# Mutations in a nanobody modelled against a YraN family protein

Target, a YraN family protein from Membranihabitans: MVKLSTYELGQKGERIAAAYLRTKGYTIIALNWRQSTLEVDIIAQDQNILVFIEVKYRSDERYGRPAEFITERQMQNLAIAAGHYLEEHKFDGPCRFDVIGIVAKAPPHYSIRHYVDAFFPGW

Starting nanobody, numbered sequentially rather than by an antibody scheme: QVQLVESGGGLVQAGGSLRLSCAASGSISSILEMGWYRQAPGKQREVVATSNSYGTTEYADSVKGRFTISRDNDKNTVDLQMNNLKPEDTADYYCRALVFRRDNRLLRYWGQGTQVTVSS

Predicted structure:
């Protein structure tokens, strides 16, 4: 059986997270948004709130739950990327930072946890 | 409230150097990123260089190797050393600070700008 690369697992996780968000009424604005070295896994809209989402995918729960591994640096990087996105698109409204953790189970099942308003950047 | 004041602009010959400085004051404890942007007449404002509180820097491809951003967290300043200037570097240069408030607002503070003119 061919193992998926870290990149392929990340893309699979982002597709799973996007599908989940659509079932919750979110509008997906962008997947894998990039500008220079800045990246956002998912940009979505929850009514009037622009949501910047980090997706953590793990093939096994032995590495802990995905949200438990987001670092302060990752949180700051996401907030910085959001700031550049807002400047490019001239948004001035509210925004939010979420984490979606996905752990693979016996195929085709997944454990999905959505951490709404998961962190406040800047400490 | 964050206030940004730029200085150091002026007229310089191609191949010359300038150093821009931006001083931040006010409620500065939550600045995530400071940076320099520029806008040439009739063009969109573009990022030139940025520096975050962890010391990570980013540069536009057009200035890599010629410009250096440096940040002094004790003085709350960000400087842009511009070397080997070219006429296409002529623009208004703006300092920006990025702040995330506790009410879930990303705020962007801009200076008033300083003009750089590079003559051939």
């Amino acid at each position: 059986m061919v193992k998926l690369s870290t990149y392929e697992l990340g893309q699979k996780g982002e597709r799973i997270a996007a599908a989940y968000l659509r079932t919750k009424g979110y509008t997906i604005i962008a997947l894998n948004w990039r500008q220079s070295t800045l990246e956002v896994d998912i940009i979505a809209q929850d009514q009037n709130i622009l949501v910047f989402i980090e997706v953590k995918y793990r093939s096994d729960e032995r590495y802990g739950r995905p949200a438990e591994f987001i670092t302060e640096r990752q949180m700051q990087n996401l907030a910085i990327a959001a700031g550049h996105y807002l400047e490019e698109h001239k948004f001035d409204g509210p925004c939010r930072f979420d984490v979606i953790g996905i752990v693979a189970k016996a195929p085709p099942h997944y454990s999905i946890r959505h951490y709404v308003d998961a962190f406040f950047p800047g400490w | 409230q964050v206030q940004l004041v730029e200085s150091g602009g002026g007229l310089v010959q191609a191949g010359g150097s300038l150093r821009l400085s931006c001083a931040a004051s006010g409620s500065i404890s939550s600045i995530l990123e400071m940076g320099w942007y520029r806008q040439a007449p009739g063009k969109q404002r573009e990022v030139v260089a940025t520096s975050n509180s962890y010391g990570t820097t980013e540069y536009a491809d057009s200035v890599k190797g010629r410009f250096t951003i440096s940040r002094d967290n004790d003085k709350n300043t960000v400087d842009l050393q511009m070397n080997n200037l070219k006429p296409e570097d002529t623009a208004d240069y703006y300092c920006r600070a990025l702040v995330f408030r506790r009410d879930n607002r990303l705020l962007r503070y801009w200076g008033q700008g300083t003009q750089v003119t590079v003559s051939s």

All structures and all effects of mutations described here were predicted by computer, not measured.

## CDR1 and CDR3 beside the target's helix

The L32F mutant showed a predicted loss against the starting design. Binder L32, in CDR1, had rested between target Q76, on a helix, and P121, in the C-terminal loop. With phenylalanine there, the complex could not be modelled with confidence, so the new contacts were unknown. The rigid, bulkier ring may have fitted poorly between helix and loop. The starting design remained the current lead.

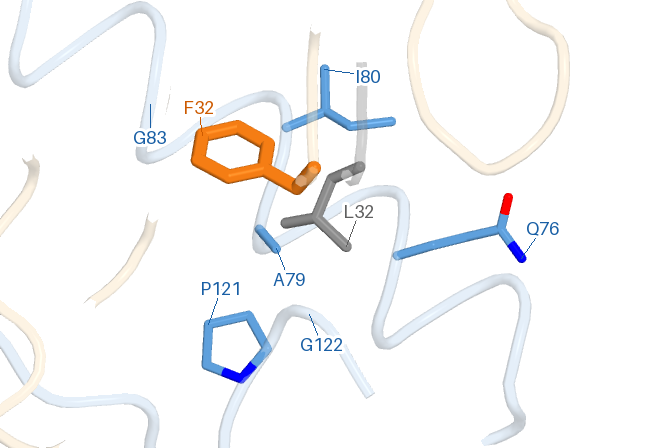
L32F near target Q76, A79, I80 and P121, with the old side chain in gray, the new one in orange and target residues in blue. These views use one predicted model apiece and draw its polar contacts as dashes; the text counts only contacts that most of the models share.

Computed binding went down with R108L, and the mutation was not kept. Binder R108, in CDR3, had lain against target L86 and E87, formed salt bridges with E87 and D92, and hydrogen-bonded to the backbone of L86 and F91. The mutant had no reliable binding geometry. A leucine side chain can make none of those polar interactions, and it probably offered too little contact in exchange.

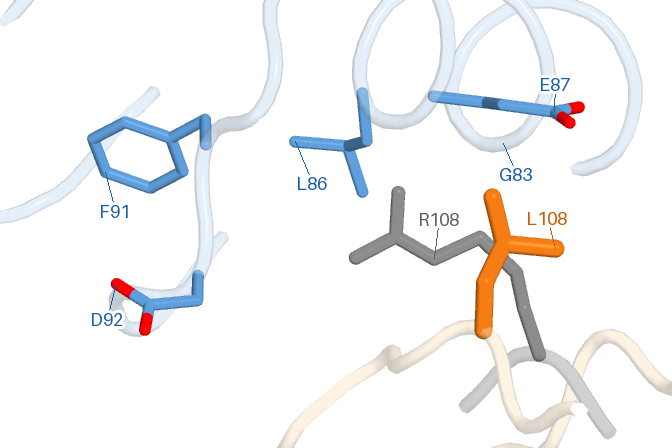
R108L beside target L86, E87, F91 and D92.

## The CDR3 tip and the target's C95 strand

N104R brought a large predicted gain. Binder N104 had engaged the target through a main-chain hydrogen bond with C95, at the start of a strand. Arginine preserved that bond, laid its side chain against target P94 and F120, and formed a salt bridge with D117. Its long aliphatic stem and charged end appeared well matched to a nonpolar patch with an acid at its edge.

The surrounding contacts also shifted. Binder R96 took over the salt bridge to target E87 from binder R108, which also lost its bond to the F91 backbone. Binder R105 settled against target G93, while binder R102 left F120. The N104R mutant became the current lead.

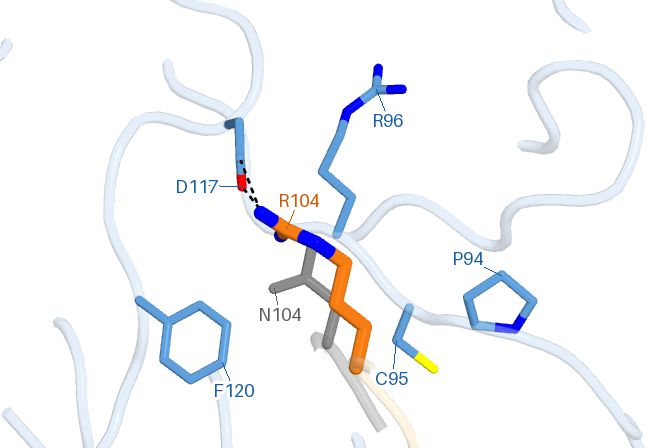
N104R among target P94, C95, D117 and F120.

With R104G, computed binding fell sharply from the current lead, and the placement of the nanobody became uncertain. Glycine could in principle still make the main-chain bond to target C95, but it had no side chain to cover P94 and F120 or to pair with D117. It may also have made the loop more flexible. Arginine was retained.

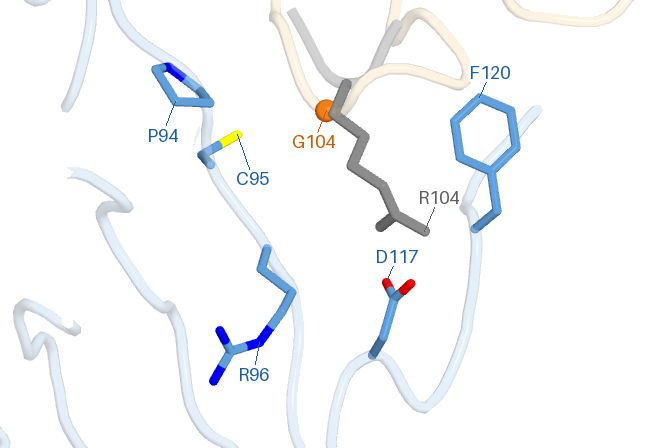
R104G with target P94, C95, D117 and F120.

The D103Y mutant gave a large predicted loss and was set aside. Binder D103 had only grazed target P94, and no dependable model of the mutant complex emerged, so the contacts did not explain the result. Aspartate often stabilizes tight turns, and one possibility was that it helped shape the CDR3 tip.

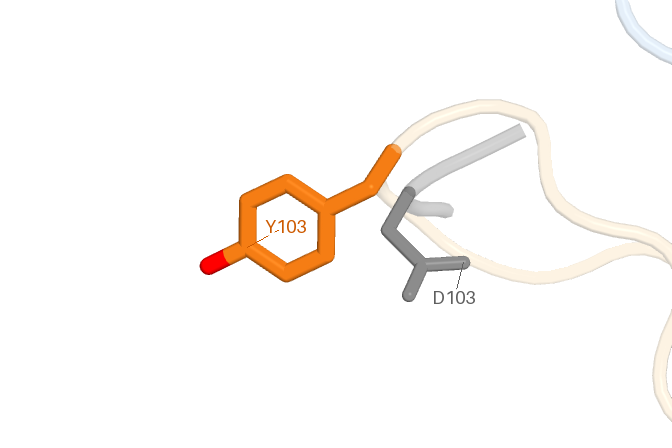
D103Y, with no target residue close enough to be drawn.

R105G lowered computed binding greatly, leaving the current lead unchanged. Binder R105 had formed a salt bridge with target D92 and lain against G93, in the loop leading into the C95 strand. The mutant could not be positioned on the target with confidence. Removing the side chain ruled out both interactions, and glycine may also have loosened the backbone next to binder R104.

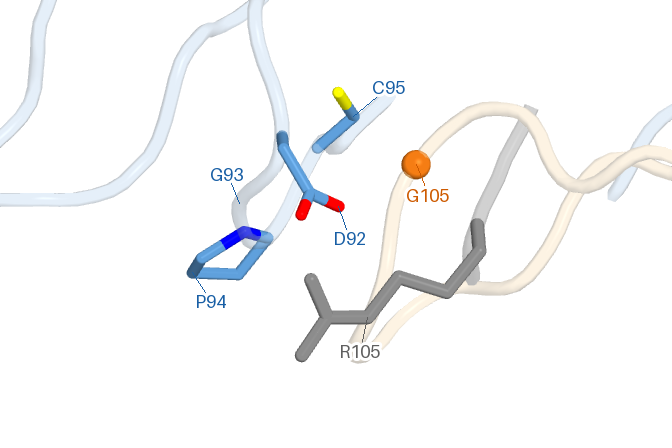
R105G beside target D92, G93, P94 and C95.

## The helix face and the strand under CDR3

Computed binding went up with R108F. In the current lead, binder R108 no longer made its original salt bridges, although it still touched target L86 and E87 and bonded to the L86 backbone. Phenylalanine instead lay against H84 and E87 on the helix. A flat aromatic ring suits a histidine neighbor, and the charge was probably easier to give up once binder R96 had paired with E87. Reaching H84 may have been what set this mutation apart from R108L, although that one was made in the starting design.

Elsewhere, binder S29 met target F120, and binder S30 touched G122 and bonded to the P121 backbone. Binder E33 left target I80, and binder Y54 and T56 lost hydrogen bonds to E72 and R73, respectively. The current lead now carried N104R+R108F.

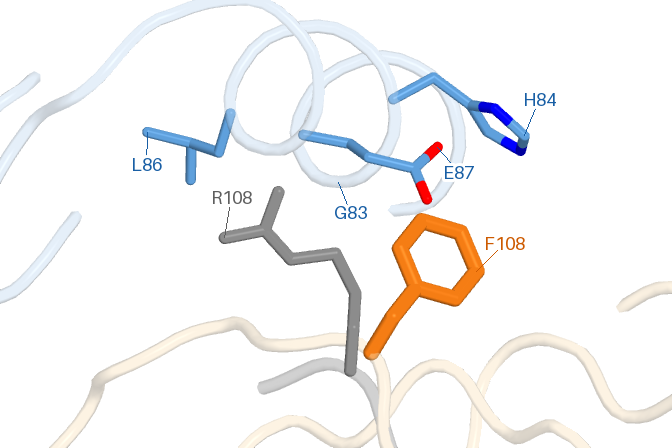
R108F against target G83, H84, L86 and E87.

L98T resulted in a predicted loss and was dropped. Binder L98, in CDR3, had covered target G83, where the absence of a side chain leaves a shallow hollow on the helix. The shorter, more polar threonine hardly reached it and probably left that space underfilled. Binder F100 gained contact with target F97, but CDR1 exchanged its contacts with target F120, P121 and G122 for a main-chain bond between binder S29 and target W123.

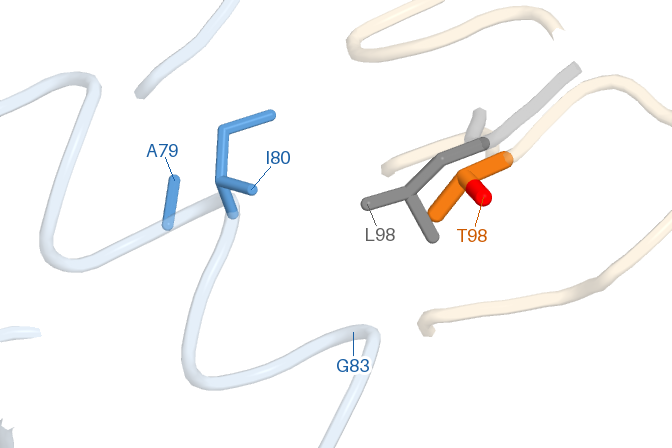
L98T facing target A79, I80 and G83.

For R104W, computed binding went down. Tryptophan reproduced the contacts of binder R104 with target P94 and F120 and kept the main-chain bond to C95, but it could not form the salt bridge with D117. New contacts from binder I31, L32 and E33 did not compensate. The comparison suggested that the charge mattered beyond simple coverage of the nonpolar patch, and arginine stayed.

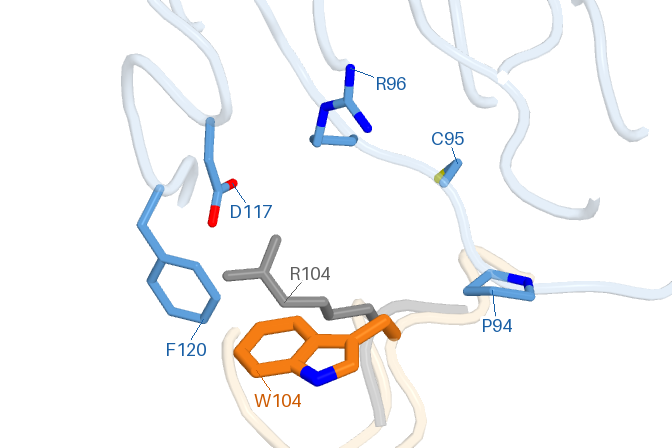
R104W among target P94, C95, D117 and F120.

A large predicted loss followed L98W, which was not carried forward. Tryptophan touched target G83, as leucine had, and extended to H84. At the same time, binder F108 lost its contact with H84, and binder L106 lost its contact with target C95. The indole seemed too large for the site, crowding out its neighbors in CDR3. Added contacts with target G122 and W123, from binder S53 and I31, did not offset this.

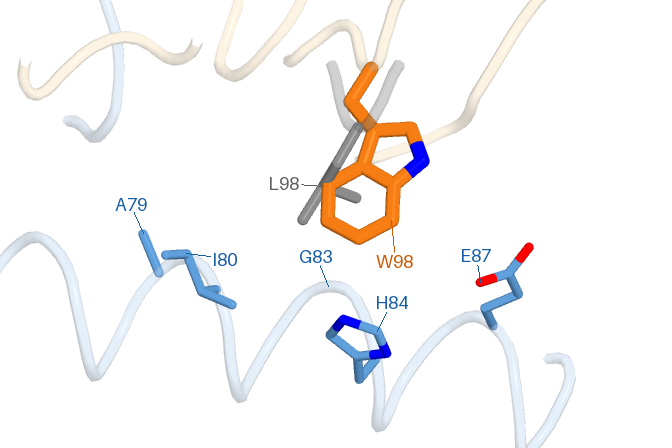
L98W facing target I80, G83, H84 and E87.

## CDR1 and the target's C-terminal loop

S29R left computed binding essentially unchanged. Serine and arginine at this CDR1 position both touched target F120, and the added charge found no acidic partner, unlike that at binder position 104. Binder I31 gained a main-chain bond with target W123 and binder S53 met G122, with no apparent net benefit. The current lead kept its serine.

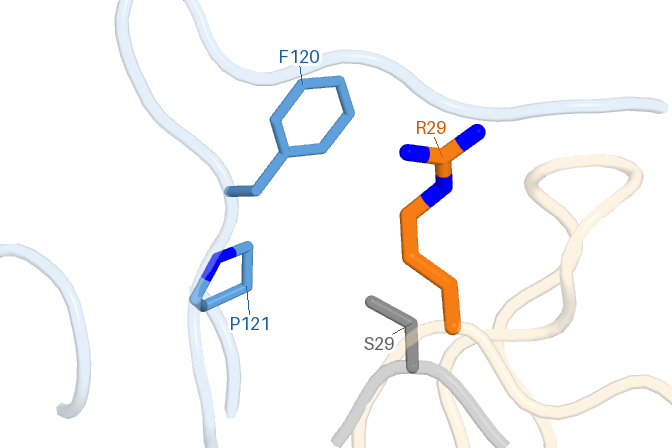
S29R beside target F120 and P121.

The S30Q mutant produced a predicted gain. Binder S30 had touched target G122 and hydrogen-bonded to the backbone of P121. Glutamine lay along both residues, bonded to the G122 backbone and also reached Q76 with a hydrogen bond. Its extra length and terminal amide apparently let it bridge the target's loop and helix.

Binder S29 moved off target F120 and took up the bond to the P121 backbone, and binder F100 gained contact with F97. Binder L32 and R71 lost contact with target P121 and W123, respectively. The current lead became S30Q+N104R+R108F.

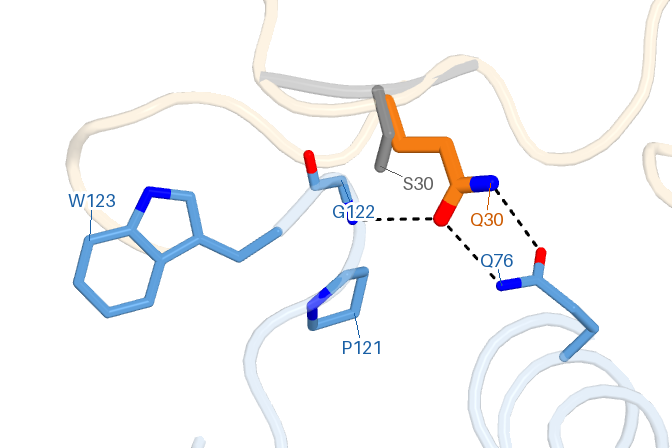
S30Q between target Q76 and the loop residues P121, G122 and W123.

## CDR3 across the helix and strand

L98Q registered a predicted loss, so leucine was retained. In the current lead, binder L98 sat against both target I80 and G83. Glutamine traded that nonpolar contact for a hydrogen bond to the I80 backbone, probably a poor exchange for a polar group that must shed water to enter the site. Together with the threonine and tryptophan mutants, this pointed to a preference for a medium-sized hydrophobic side chain.

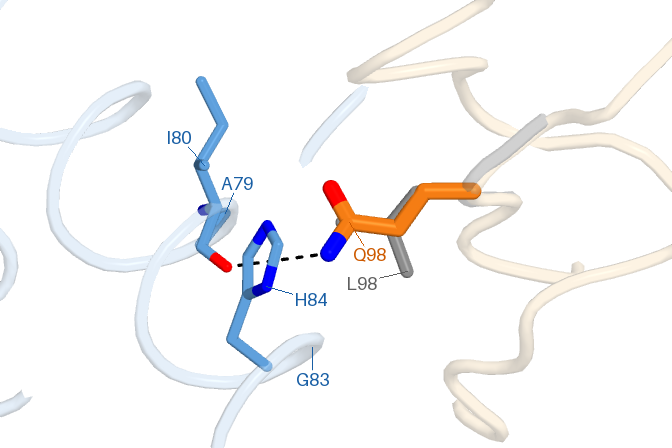
L98Q facing target A79, I80, G83 and H84.

Computed binding dropped steeply with F108L, and the current lead stood. Leucine kept the contact that binder F108 had made with target E87 but lost the one with H84. CDR1 was affected as well: binder S29 and Q30 lost their hydrogen bonds to target P121 and Q76, respectively, and binder L32 replaced Q30 against P121. Leucine had now fared worse than both arginine and phenylalanine at this position, which suggested that hydrophobicity alone was insufficient and that the ring's reach or flat shape mattered.

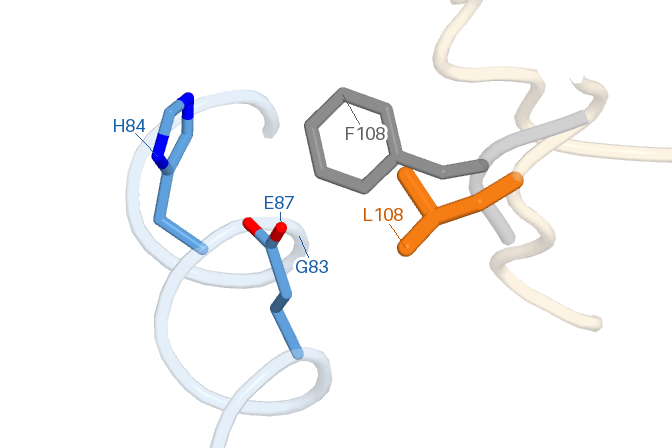
F108L against target G83, H84 and E87.

R104H led to a predicted loss and was not adopted. Histidine retained only the main-chain bond to target C95, giving up the contacts with P94 and F120 and the salt bridge with D117. Binder E33 also lost its hydrogen bond to target H84. Shorter than arginine and mostly uncharged at neutral pH, histidine was probably unable to fill either of the side chain's roles.

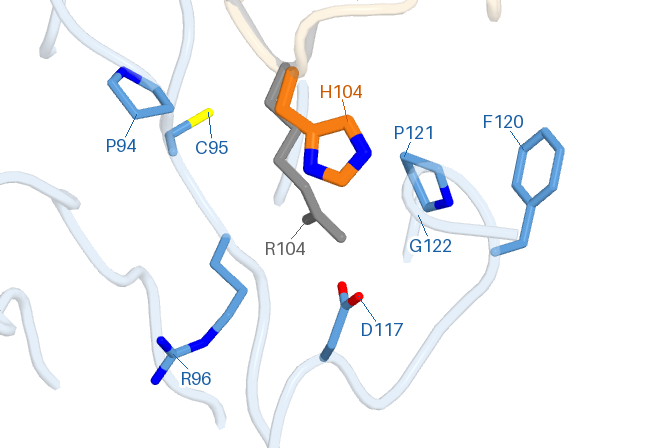
R104H near target P94, C95, D117 and F120.

## The whole interface

The best design was S30Q+N104R+R108F, with a confidently modelled interface and a large predicted gain over the starting nanobody.

Final sequence: QVQLVESGGGLVQAGGSLRLSCAASGSISQILEMGWYRQAPGKQREVVATSNSYGTTEYADSVKGRFTISRDNDKNTVDLQMNNLKPEDTADYYCRALVFRRDRRLLFYWGQGTQVTVSS

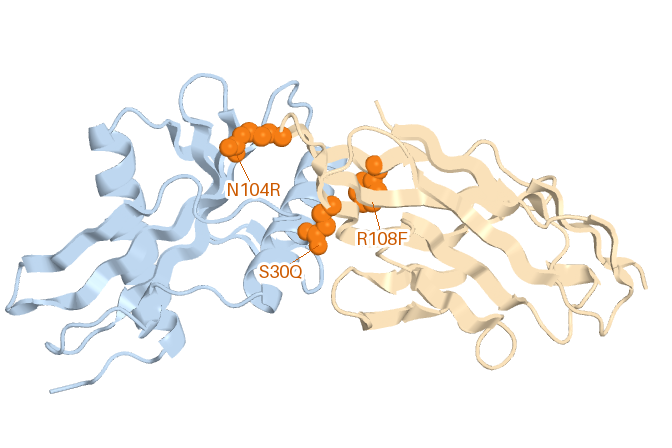
The final complex, with the target in pale blue, the binder in pale orange and the side chains at the mutated positions 30, 104 and 108 as orange spheres.

The predictions favored a CDR3 that spanned the target's helix and the C95 strand. At its tip, they preferred arginine at binder position 104, covering target P94 and F120 and pairing with D117, and supported keeping R105 opposite target D92. On the helix, they favored leucine at binder position 98, over I80 and G83, and an aromatic ring at 108, against H84 and E87. In CDR1, a longer polar side chain at position 30 was preferred, linking target Q76 to the P121–G122 loop.

Other binder residues contributed in the model but were never mutated. F100 and L106 filled the nonpolar surface around target C95, R96 paired with target E87, E33 bonded to H84, and CDR2 met the helix from R73 to I80.

The predictions disfavored glycine at binder positions 104 and 105, tryptophan or histidine at 104, polar or oversized side chains at 98, and leucine at 108. Aromatic replacements for binder L32 and D103 also fared poorly, for less certain reasons. Added charge or bulk was favored where it met a matching partner on the target without displacing its neighbors.